Designing a minibinder against an Actinomycetota hemoglobin

The target is hemoglobin from Actinomycetota, possibly a single domain of it: MSDPTIYEFIGGGDTLRGLAEAHYRRCTTDPVLRQVFGTEPRPEHAVHLADWLGEVFGGPATYTEKHGGHEALLLHHAGKHITEDQRAAFVRAFAEAADEVGVPGDEHLRARLTSYLEWGTAIAKDVSQATPADISSTDPVPKWGWDEKDSPA

The starting minibinder is: MSLTESEERELRSKIYFRIKPALHMILIRARGRYKRFSEELKRLEKQPSSGENEEEIEIIEEILEILAALIEKAKKLIEEVERLEAED

All structures and binding changes described here are computational predictions, not experimental observations.

1. Problem: How does changing the binder's phenylalanine 17 to alanine affect it, compared with the starting design? Solution: The variant probably matches the start in predicted binding. Phe17, on the binder's first helix, rests against the target's Trp119 and Trp144, whereas alanine makes no lasting contact. Aromatic rings often pack well together, but this packing seems dispensable here. The starting design remains the incumbent, the best so far, on which the next variant is built.

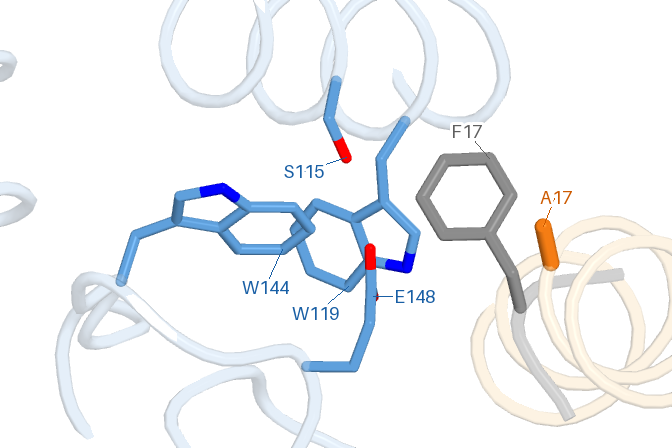
Phenylalanine 17 to alanine, with the old side chain in gray, the new one in orange, and the target's Ser115, Trp119, Trp144 and Glu148 in blue. Here and below, any dashes link polar atoms that lie close in one sampled model; the text counts only contacts that most of the models share.

2. Problem: Would you expect isoleucine 28 to methionine, together with glutamate 82 to methionine, to push affinity up or down? Solution: Down, and by a lot, in the prediction. In the incumbent, Ile28 on the first helix nestles against the target's Leu74 and Ile135, and its backbone hydrogen-bonds to that of the target's Ser136. Glu82, on the second helix, touches the target's Ala153. The variant cannot be placed reliably on the target, so its contacts are unknown. A long, flexible methionine may fit poorly where branched isoleucine sat, but either substitution could be responsible. Neither is kept.

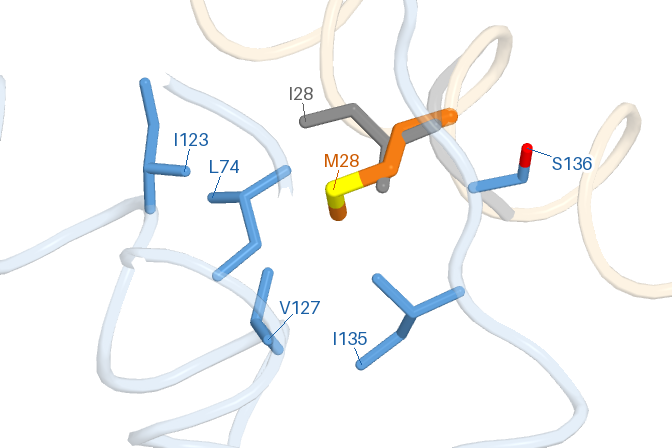
Isoleucine 28 to methionine, with the target's Leu74, Ile123, Val127, Ile135 and Ser136.

3. Problem: Is binding lost with arginine 31 to glutamine? Solution: No, it is predicted to be preserved. Arg31, on the first helix, lies against the target's Ser136 and forms a salt bridge with its Asp139. Neutral glutamine gives up that bridge and only grazes Ser136, Ser137 and Thr138. Meanwhile the binder's Arg33 gains a salt bridge to the target's Asp134, which may compensate. The incumbent stays.

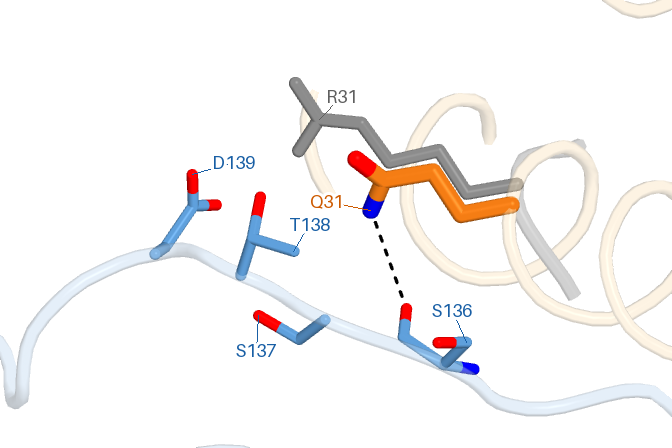
Arginine 31 to glutamine, with the target's Ser136, Ser137, Thr138 and Asp139.

4. Problem: How does a variant with methionine 25 to phenylalanine and glutamate 82 to arginine compare with the incumbent? Solution: Its predicted binding is about level. Met25, on the first helix, meets the target's Ala122, Ile123 and Asp126, while the bulkier phenylalanine meets Asp126 and Val127. Arg82 keeps the contact with the target's Ala153 and adds hydrogen bonds to the backbone of its Lys149 and Ser151. However, the binder's Arg29 loses its salt bridge and backbone hydrogen bond to Asp126, and now leans on the target's Asp134. Gains and losses may cancel, and neither substitution is carried forward.

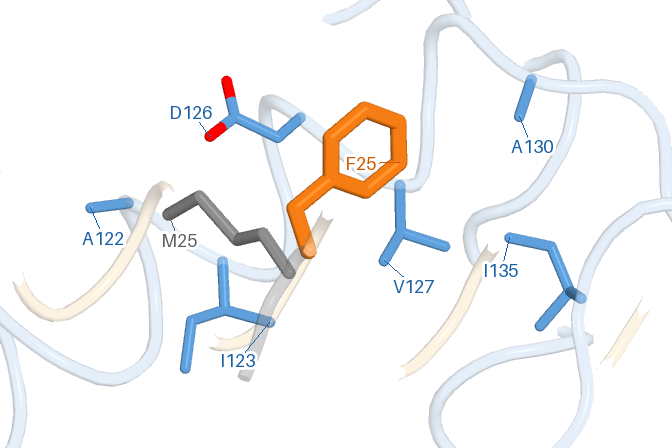
Methionine 25 to phenylalanine, with the target's Ala122, Ile123, Asp126, Val127, Ala130 and Ile135.

5. Problem: In your opinion, does methionine 25 to isoleucine raise or lower affinity? Solution: It raises the predicted affinity. Ile25 still touches the target's Ile123 and Asp126, and the binder's Pro21 picks up the contact with Ala122 that methionine had. The binder's Lys20 gains a salt bridge to the target's Glu148, and its Val81 reaches the target's Ala153, although Phe17 leaves Trp119. A shorter, less flexible hydrophobic side chain may let the binder settle more snugly against this target helix. This variant becomes the incumbent.

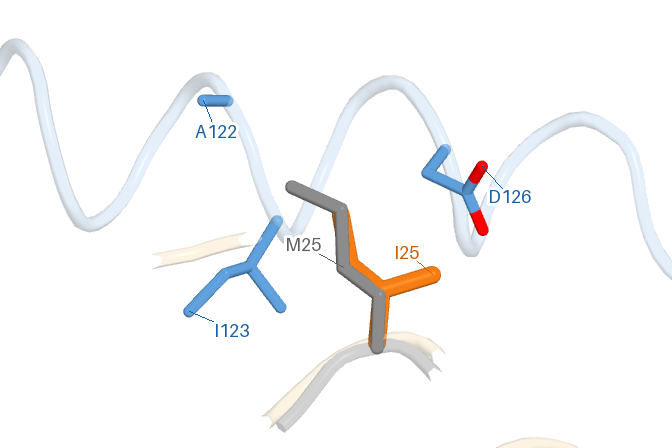
Methionine 25 to isoleucine, with the target's Ala122, Ile123 and Asp126.

6. Problem: Is binding lost with isoleucine 25 to tyrosine plus arginine 33 to methionine? Solution: Yes, predicted binding declines sharply. The incumbent sets Ile25 against the target's Ile123 and Asp126, and Arg33, also on the first helix, against its Asp134. No dependable arrangement emerges for the variant. Size alone is a doubtful explanation, since phenylalanine was accommodated at 25 in variant 4. Tyrosine's hydroxyl may be hard to bury, or the positive charge beside Asp134 may be missed, and this pair cannot tell us which. Both substitutions are dropped.

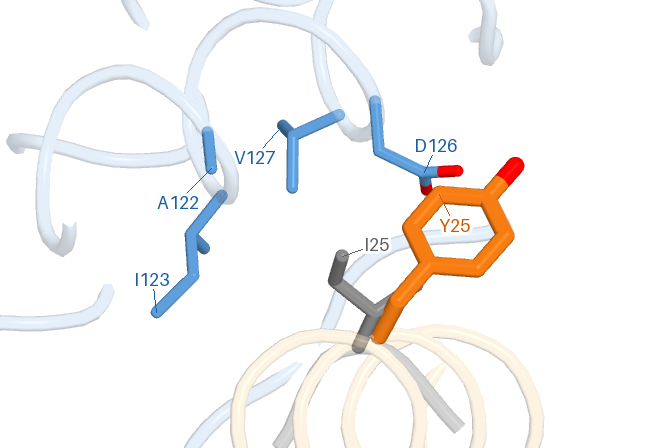
Isoleucine 25 to tyrosine, laid onto the earlier design's pose, with the target's Ala122, Ile123, Asp126 and Val127.

7. Problem: What does glutamate 54 to glutamine do, relative to the incumbent? Solution: The variant probably equals it in predicted binding. Position 54 is on the second helix, and neither residue there makes steady contact with the target. Removing a charge away from the interface appears to matter little, and Glu54 stays.

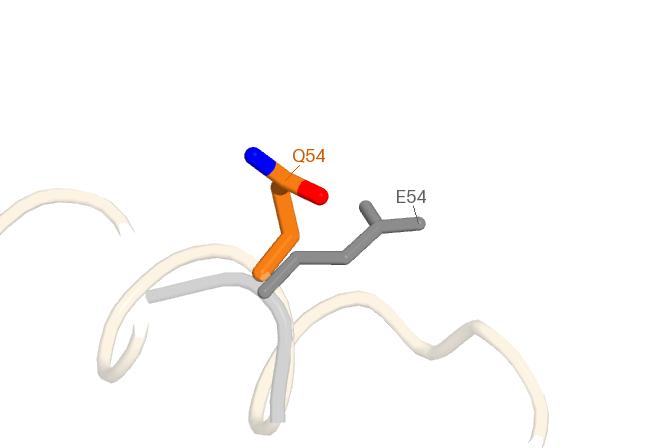
Glutamate 54 to glutamine, with no target residue near enough to be drawn.

8. Problem: Which way would you say alanine 86 to glutamate moves affinity? Solution: In neither direction, the prediction suggests. Ala86, near the end of the second helix, has no lasting contact with the target, and the longer, acidic glutamate finds no partner either. The incumbent is unchanged.

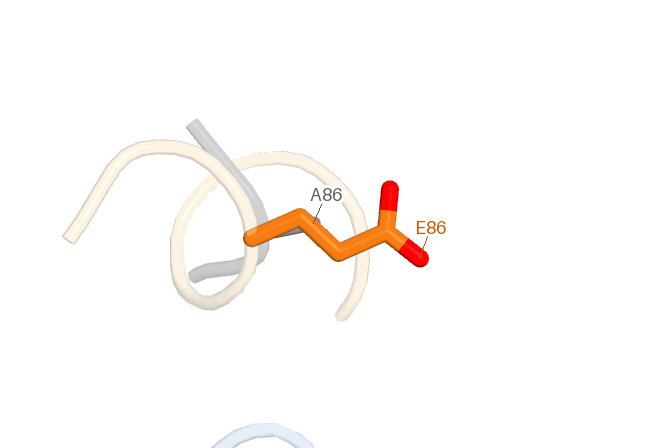
Alanine 86 to glutamate, with no target residue near enough to be drawn.

9. Problem: Is binding lost with proline 21 to leucine and glutamate 79 to alanine? Solution: No, a large gain is predicted. Leu21 touches the same target residues as proline did: Trp119, Ala122 and Ile123. The binder's Phe17 returns to Trp119 and packs on Trp144, and its Lys20 moves onto Trp119, leaving the target's Glu148 and Ala153. Ile25 gives up its contact with Ile123. Leucine offers more hydrophobic surface than proline and restores a backbone hydrogen-bond donor within the first helix, so it plausibly improves both packing and helix shape. Position 79, on the second helix, makes no steady target contact before or after, but alanine could stabilize that helix, so the credit belongs to the pair. Both substitutions enter the new incumbent.

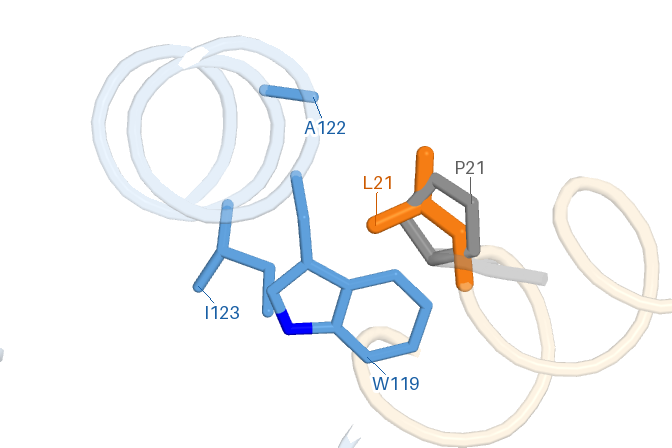
Proline 21 to leucine, with the target's Trp119, Ala122 and Ile123.

10. Problem: How does the binder fare against the incumbent with serine 13 to alanine and arginine 31 to glutamine? Solution: It probably falls short in predicted binding. Ser13, on the first helix, hydrogen-bonds to the target's Glu148, which alanine's methyl group cannot do. Gln31 keeps the contact with the target's Ser136 but loses the salt bridge to Asp139. Unlike in variant 3, no new bridge appears elsewhere, which may explain the cost, though the two substitutions are not separated here. Neither is kept.

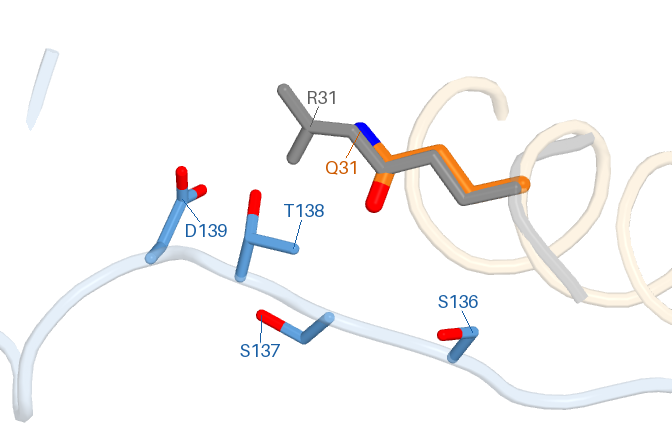
Arginine 31 to glutamine, with the target's Ser136, Ser137, Thr138 and Asp139.

11. Problem: Do you think serine 13 to alanine, on its own, sends affinity up or down? Solution: Neither, it seems, as predicted binding holds level. The hydrogen bond to the target's Glu148 again disappears, so it looks dispensable by itself. The decline in variant 10 then points to Gln31 in this background, or to the combination of losses. The incumbent retains Ser13.

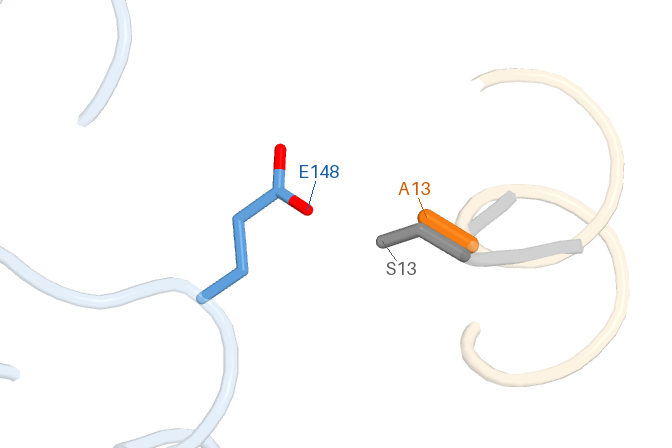
Serine 13 to alanine, with the target's Glu148.

12. Problem: Is binding lost with aspartate 88 to asparagine? Solution: No, it is expected to hold. Asp88, in the binder's short tail, only brushes the target's Lys149, and asparagine has no stable contact. Opposite charges attract, but such a glancing encounter probably contributes little. Asp88 stays.

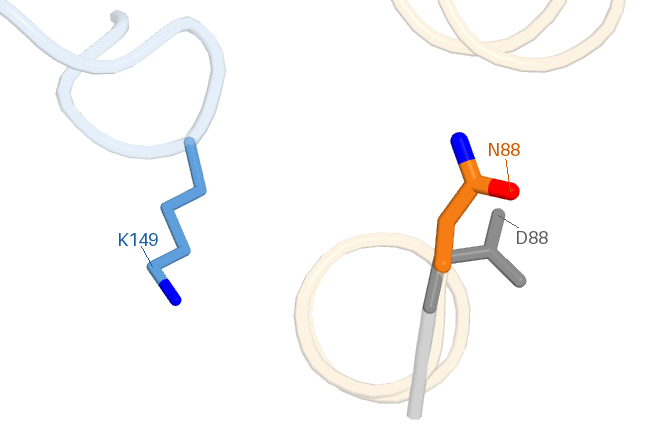
Aspartate 88 to asparagine, with the target's Lys149.

13. Problem: Where does serine 13 to alanine, combined with glutamate 87 to alanine, stand against the incumbent? Solution: Roughly even in predicted binding. Ala13 just skims the target's Glu148, where serine made a hydrogen bond. Position 87, at the end of the second helix, does not engage the target with either residue. The result agrees with variant 11, and neither substitution is adopted.

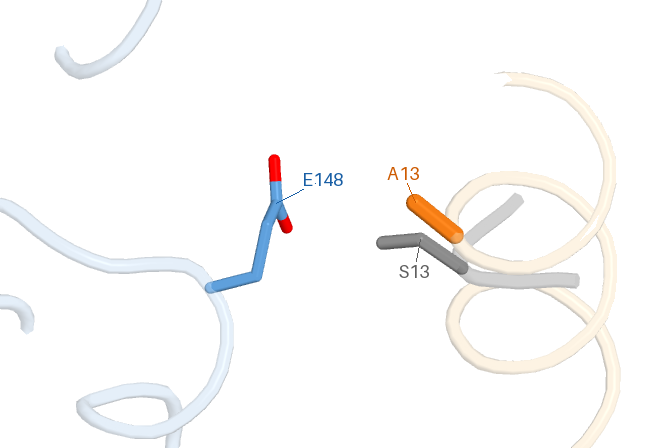
Serine 13 to alanine, with the target's Glu148.

14. Problem: Would you expect alanine 86 to glutamate, made in the present incumbent, to push affinity up or down? Solution: Neither way, by the prediction. Ala86 now lightly touches the target's Lys149, so an acidic side chain could in principle pair with it. Yet Glu86 forms no lasting contact, perhaps because exposed, flexible charges are already well served by water. Ala86 stays.

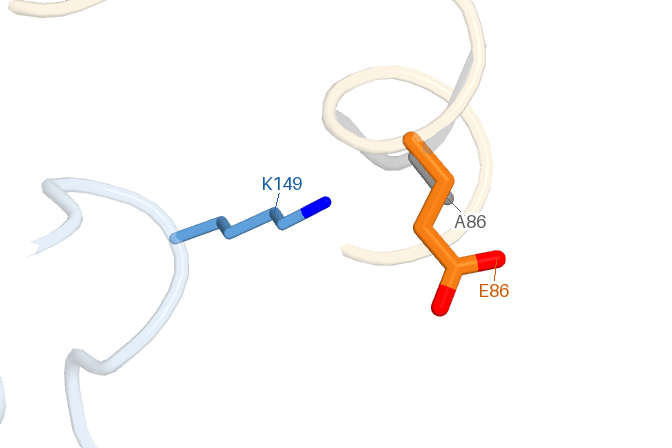
Alanine 86 to glutamate, with the target's Lys149.

15. Problem: Is binding lost with leucine 27 to asparagine and arginine 36 to leucine? Solution: Yes, a steep fall is predicted. Both positions are on the first helix. Arg36 lies against the target's Ala133 and forms a salt bridge with its Asp134, a bridge that leucine cannot make. Leu27 has no steady target contact, but polar asparagine suits helices poorly and might unsettle the binder's own fold. The variant has no trustworthy placement on the target, and the blame cannot be divided. The incumbent stands.

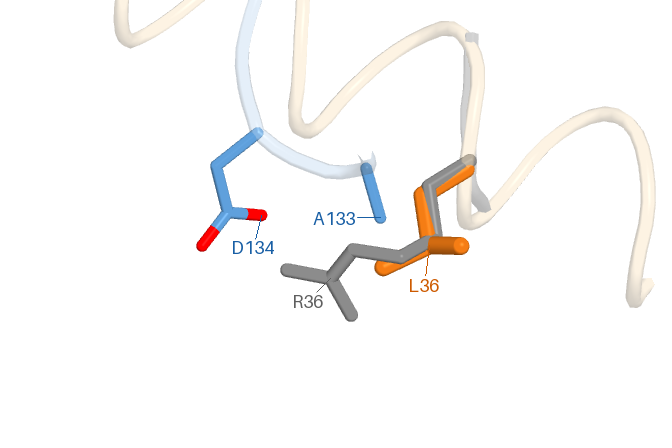
Arginine 36 to leucine, laid onto the earlier design's pose, with the target's Ala133 and Asp134.

The best design overall is variant 9, which carries proline 21 to leucine, methionine 25 to isoleucine and glutamate 79 to alanine. Its interface is modelled with confidence, and it is predicted to bind far better than the start.

Its sequence is: MSLTESEERELRSKIYFRIKLALHIILIRARGRYKRFSEELKRLEKQPSSGENEEEIEIIEEILEILAALIEKAKKLIAEVERLEAED

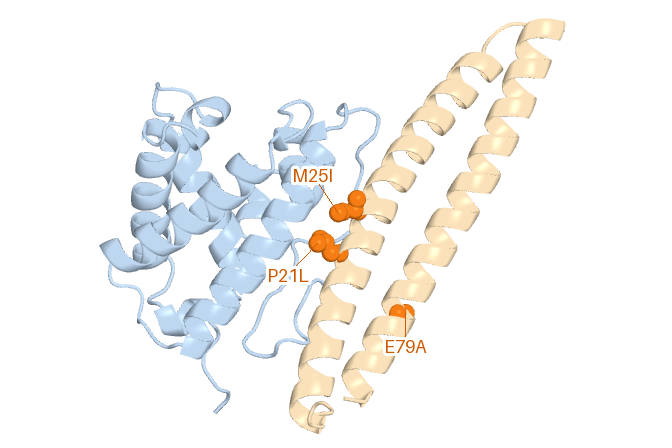
The whole final complex, with the target in pale blue, the binder in pale orange, and side chains that differ from the start as orange spheres.

What does this target want from a binder? The predictions favor a first helix that lays hydrophobic side chains along the target. Leu21, introduced together with Ala79, covers the target's Trp119, Ala122 and Ile123. Position 25, beside the target's Asp126, does better with compact, branched isoleucine than with methionine, and Ile28 rests on the target's Leu74 and Ile135. The binder's Phe17, Lys20 and His24 also gather around Trp119, although Phe17 was dispensable in the starting design.

The predictions also favor positive charges facing the target's aspartates: Arg29 at Asp126, Arg31 at Asp139 and Arg36 at Asp134, though none is shown to be essential alone. Ser13, Glu54 and the binder's last three positions tolerate the substitutions tried, without gain. The things to avoid are losing the polar contacts of Ser13 and Arg31 together and, above all, the pairs Met28 with Met82, Tyr25 with Met33, and Asn27 with Leu36, each of which disturbs a hydrophobic residue in the middle of the first helix while removing a charged one.